The binder covers a mostly helical surface on SixA, a putative phosphohistidine phosphatase from Glaciecola. Leucines and alanines form a nonpolar patch there, bordered by polar and charged side chains. The binder itself is a 63-residue minibinder with three helices.

Target sequence: MSIGNQKFGFFIISVGLCMAFFTSAQEPLNAKDVENRKGNLVFLVRHFEKQSPNTQSKHTKDPELTERGLARAQALAAFLAEKNITSVFSTNYKRTLQTASPTAEQYGINITFYNPSDMAEFALQLTALAGAGNGNILVVGHSNTTPQLLKLLGGPDKVLSEDDYGDVFYLSLFGTEKTVANSFQHVMIE

Starting binder: QRLSVREVLAMMTEEELERYLRAVEEVYREALEATGDPNDPYVKSLARLIQELREYLEELRRQ

All structures and binding effects described here are computed, not measured. Each mutant is made from the best design so far, the incumbent, and compared with it.

## R2→N and Y20→F

What happens with R2→N near the binder's N-terminus and Y20→F in helix 2? The modelled interface improves, and both mutations are kept. N2 gives up the arginine's contact with target Q125. F20 stays against target L124 but loses the tyrosine's contact with L152 and its hydrogen bond to the A120 backbone. Dropping a hydroxyl may suit this nonpolar patch, though neither mutation is tested alone.

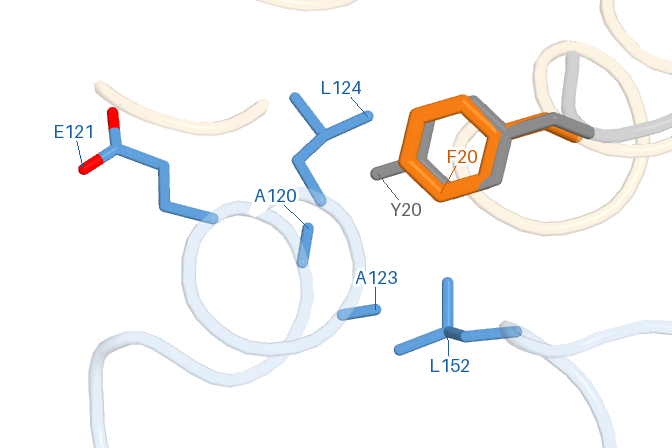
Y20→F near target A120, L124 and L152, with the old side chain gray, the new one orange and target residues blue. Dashes in these pictures mark polar contacts in a single prediction; the description keeps to bonds found in a majority of the models.

## V8→I and L46→F

How do two larger side chains fare, V8→I in helix 1 and L46→F in helix 3? Predicted binding is stronger, making this the incumbent. I8 touches target L124, T127 and A128, as valine did. Where L46 only grazed target A120, F46 rests against M119, A120 and L152. The binder shifts, and its Y42 gains a hydrogen bond to target Q148. The ring plausibly fills spare room, but the credit belongs to the pair.

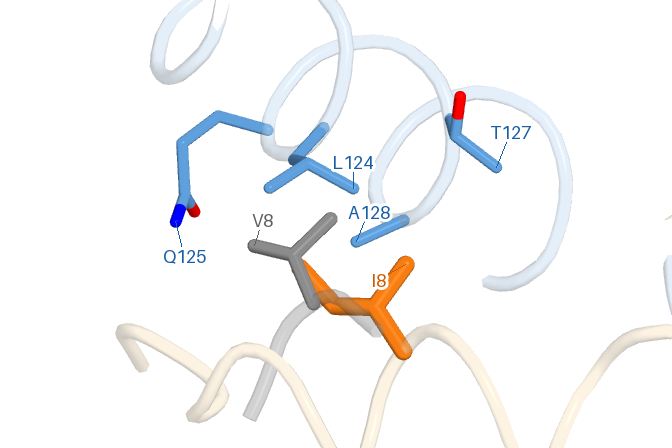
V8→I beside target L124, Q125, T127 and A128.

## E16→A

What does E16→A do in helix 2? It is predicted to impair binding severely, so E16 stays. Alanine loses the glutamate's salt bridge to target R37 and its contact with F174. The binder moves, and its M11 also loses a backbone hydrogen bond to that arginine, suggesting that the salt bridge holds neighboring contacts in place.

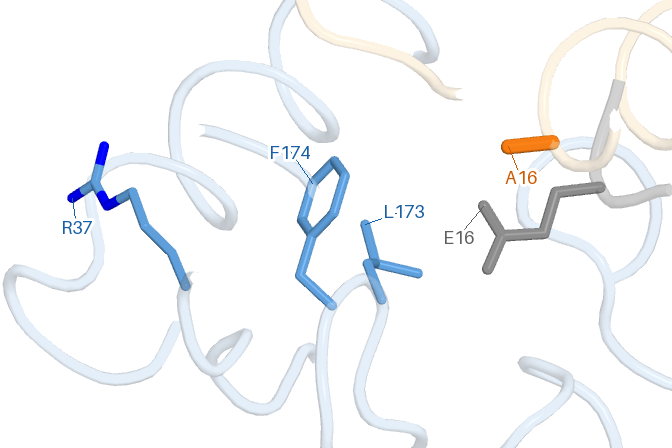
E16→A with target R37, L173 and F174.

## V27→L

Does an extra carbon in helix 2, V27→L, make a difference? This mutant scores above the incumbent and replaces it. Leucine keeps valine's contacts with target K151 and L152 and adds Q148, so its longer reach probably fits better. The binder also resettles, trading several contacts around helix 1 and bringing its L9 against target L124.

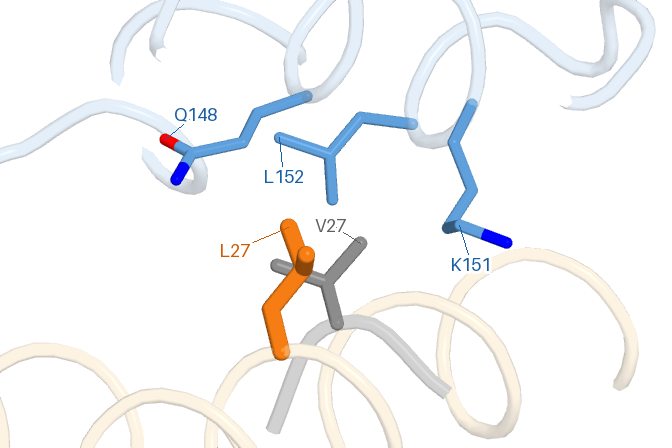
V27→L beside target Q148, K151 and L152.

## E16→D

What about E16→D, which shortens the side chain but keeps its charge? The modelled interface deteriorates sharply, and the mutation is discarded. Aspartate makes no salt bridge to target R37 and only brushes E177. Binder M11 again loses its hydrogen bond as the pose shifts. Charge alone is apparently insufficient without glutamate's length.

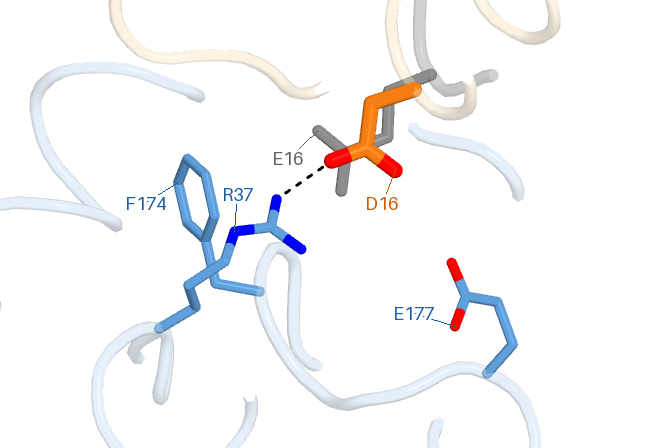
E16→D with target R37, F174 and E177.

## I8→E and S45→R

How does the binder respond to two new charges, I8→E in helix 1 and S45→R in helix 3? Predicted binding is weaker, and neither is kept. E8 still lies against target L124, Q125 and A128. R45 exchanges serine's hydrogen bond to the target's S117 backbone for a salt bridge with D118, while binder L49 slips off target L124. Partly burying a carboxylate could be costly, but either mutation may be responsible.

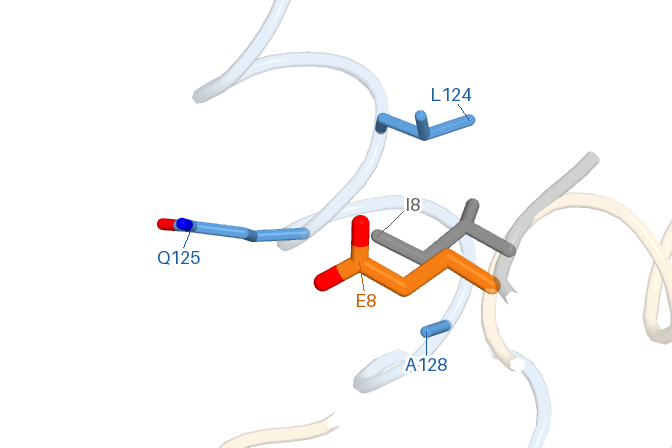
I8→E beside target L124, Q125 and A128.

## I8→Y and A10→E

What comes of pairing I8→Y with A10→E in helix 1? The mutant scores below the incumbent and is dropped. Y8 meets the same target residues as isoleucine, and E10, like alanine, only skims the target near L29. Elsewhere, binder V24 and L49 lose touch with target A120 and L124, respectively. The bulky ring may disturb the fit, although the glutamate cannot be ruled out.

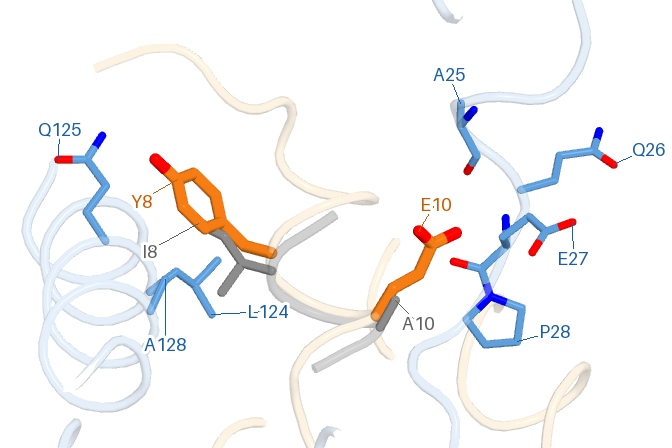
I8→Y and A10→E with target P28, L124, Q125 and A128.

## L49→I

Does moving a branch point, L49→I in helix 3, matter? Predicted binding is improved, and the mutation is carried forward. I49 retains target A120 and L124 and adds E121, while neighboring binder R48 gains salt bridges to target D118 and E121. The benefit may therefore come partly from how isoleucine positions its neighbor.

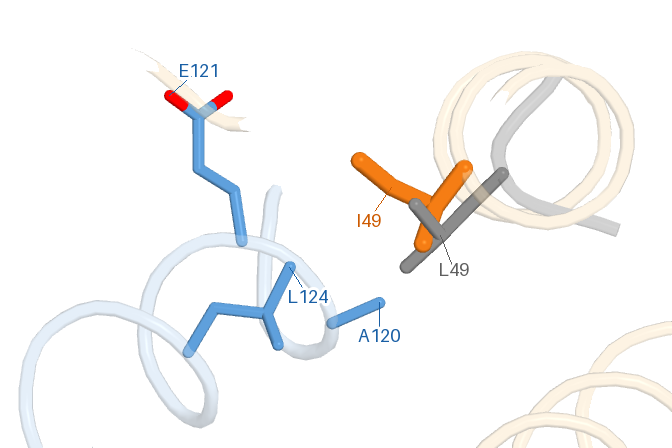
L49→I beside target A120, E121 and L124.

## I8→V and Y42→N

What if I8→V restores the original valine while Y42→N removes a ring from helix 3? Predicted binding is essentially unchanged, so the incumbent stands. V8 keeps target L124 and A128 but loses Q125. N42 stays against target S117 without tyrosine's hydrogen bond to Q148. A new hydrogen bond from binder S45 to target D118 may compensate, or the lost contacts may matter little.

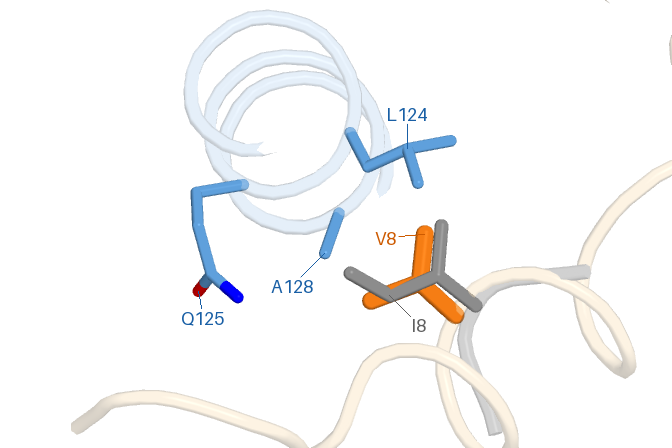
I8→V near target L124, Q125 and A128.

## L27→K

How does a positive charge in helix 2, L27→K, play out? Predicted binding is far weaker, and leucine is retained. The binder adopts a different pose, with K27 touching target F174 and hydrogen bonding to the E177 backbone. Leucine's old place against target Q148, K151 and L152 probably disfavors a charge that would be partly buried beside another lysine.

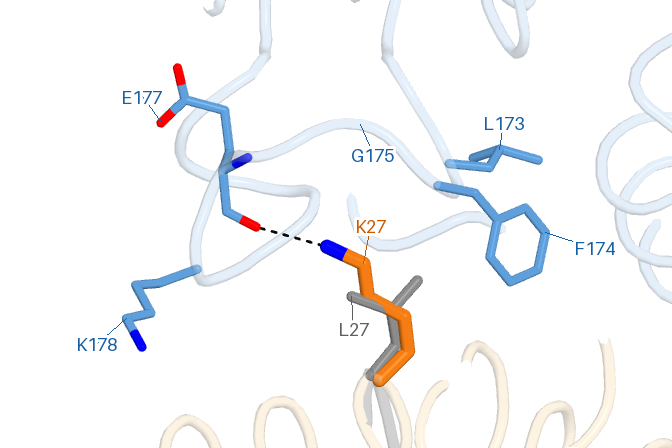
L27→K near target F174 and E177, with the old binder laid onto the new pose.

## I8→L

Does swapping isomers, I8→L, change anything? The mutant scores about level with the incumbent and is not adopted. L8 touches target L124 and Q125 but not A128. Binder M11 gains target L29, while binder I49 loses target L124. The exact branching at position 8 seems unimportant.

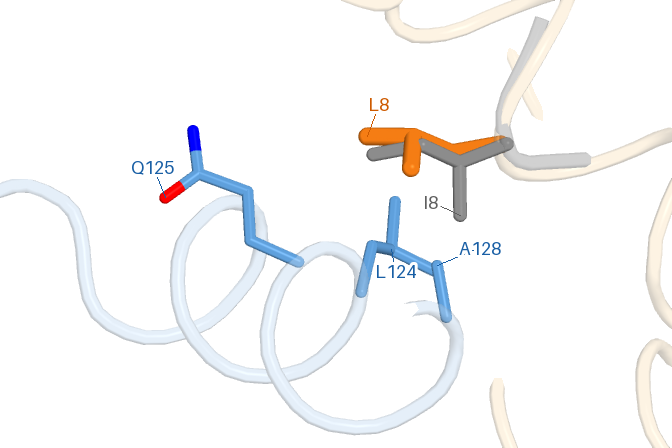
I8→L near target L124, Q125 and A128.

## E26→M and Y42→F

What follows from removing two polar groups, through E26→M in helix 2 and Y42→F in helix 3? The modelled interface is about as good as before, and the incumbent remains. M26 still leans on target K151 without the salt bridge, and F42 on target S117 without the hydrogen bond to Q148. E26 also sat near the target's negatively charged D157, so relieving that repulsion may offset the losses.

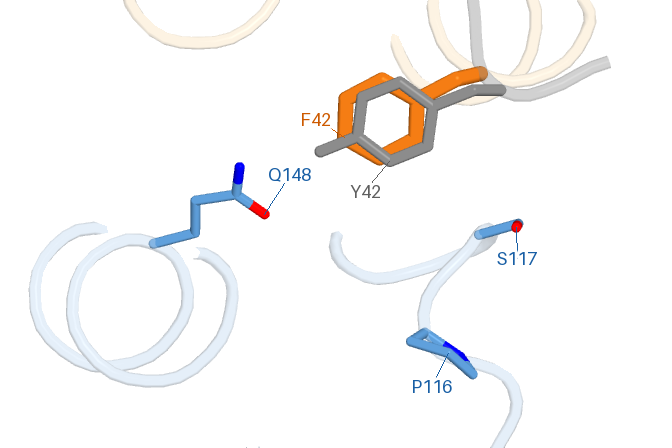
Y42→F with target P116, S117 and Q148.

## L27→M and L60→M

How do two methionines fare, L27→M in helix 2 and L60→M in helix 3? Predicted binding holds roughly steady, and both leucines stay. M27 preserves the contacts with target Q148, K151 and L152, though a few others lapse, including binder R48's salt bridge to target D118. Position 60 has no lasting contact either way. Another sizeable nonpolar side chain appears acceptable at 27.

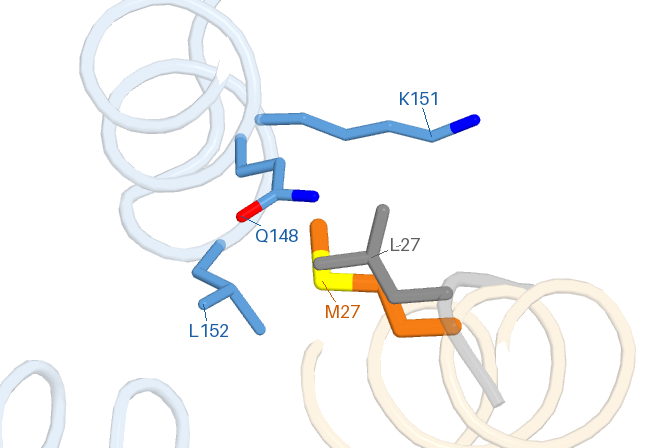
L27→M beside target Q148, K151 and L152.

## L9→Q

What does a polar replacement in helix 1, L9→Q, do? It has little effect on predicted binding and is set aside. Glutamine abandons leucine's contact with target L124, and binder V5 leaves target E121. Binder M11 and S45 pick up target L29 and D118, respectively, which may balance the exchange.

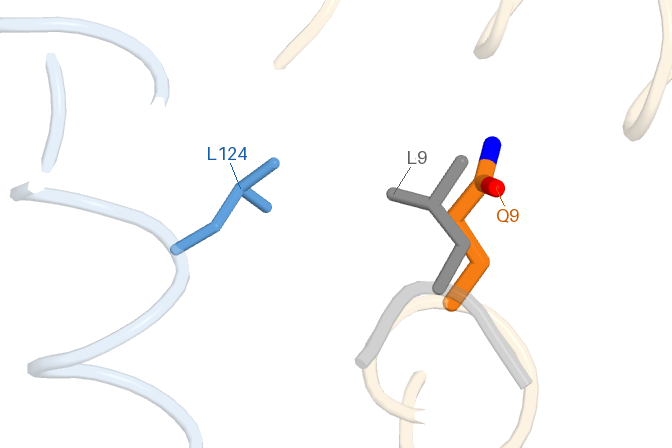
L9→Q near target L124.

## I8→K and V24→T

What happens when I8→K joins V24→T in helix 2? The mutant roughly ties with the incumbent, which stays. K8 keeps target L124 and Q125 but loses A128, T24 loosens valine's contact with target A120, and binder R19 lets go of target L152 and G154. These losses do not explain the tie, though lysine's long hydrocarbon stem may partly stand in for isoleucine.

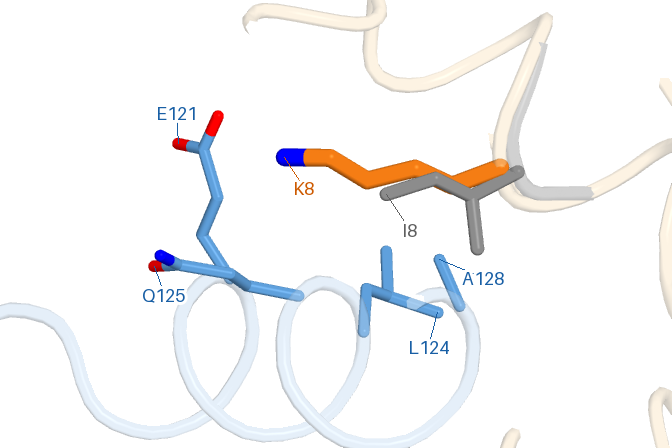
I8→K near target E121, L124, Q125 and A128.

## E14→Q and V24→T

And if V24→T comes with E14→Q, also in helix 2? Predicted binding is much the same, and neither is carried forward. Position 14 has no stable target contact before or after. T24 again only grazes target A120 and L152, suggesting that valine's closer fit to A120 contributes little.

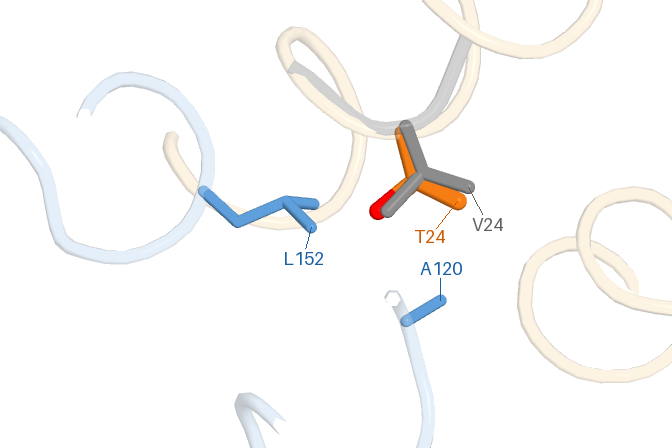
V24→T near target A120 and L152.

## E59→K

Does reversing a charge late in helix 3, E59→K, have an effect? Predicted binding is practically unchanged, and the incumbent keeps E59. Neither side chain makes a sustained contact with the target, which is the likely reason.

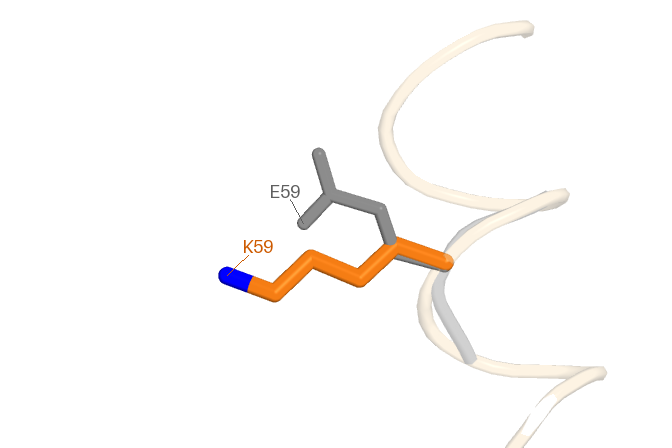
E59→K with the old binder laid onto the new pose and no target residue close enough to draw.

## What this target wants

The best design is the mutant that introduces L49→I. It also carries R2→N, V8→I, Y20→F, V27→L and L46→F. Its interface is confidently modelled, and its predicted binding is far stronger than the starting binder's.

Final binder: QNLSVREILAMMTEEELERFLRAVEELYREALEATGDPNDPYVKSFARIIQELREYLEELRRQ

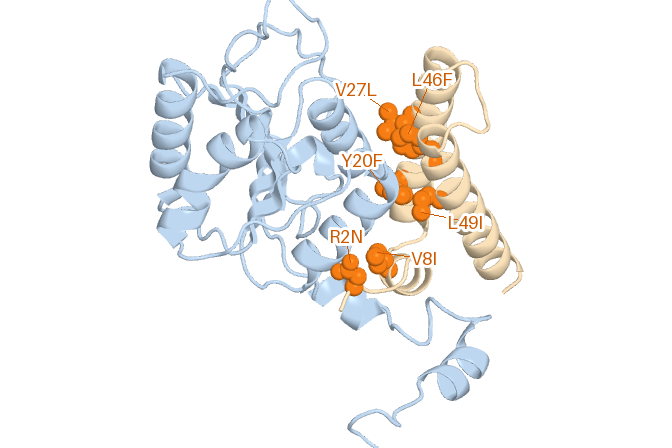
The final complex, with the target pale blue, the binder pale orange and side chains that differ from the start as orange spheres.

The predictions favor nonpolar side chains over the target's A120, L124 and L152. Isoleucine suits binder position 49, and phenylalanines fit at 20 and 46, although each ring arrives with a second mutation. At binder position 27, facing target Q148, K151 and L152, they favor leucine or methionine over the shorter valine and strongly disfavor lysine.

Around that patch, the clearest predicted requirement is glutamate at binder position 16, reaching target R37. Neither alanine nor aspartate can replace it. Binder R48 pairs with target D118 and E121 but is never mutated, while the polar groups of binder E26 and Y42 appear dispensable.

Binder position 8 accommodates isoleucine, leucine, valine and even lysine in these models. Glutamate and tyrosine are best avoided there, with the caveat that each is seen only in a double mutant. Changes away from the interface, at binder positions 14, 59 and 60, bring no predicted gain.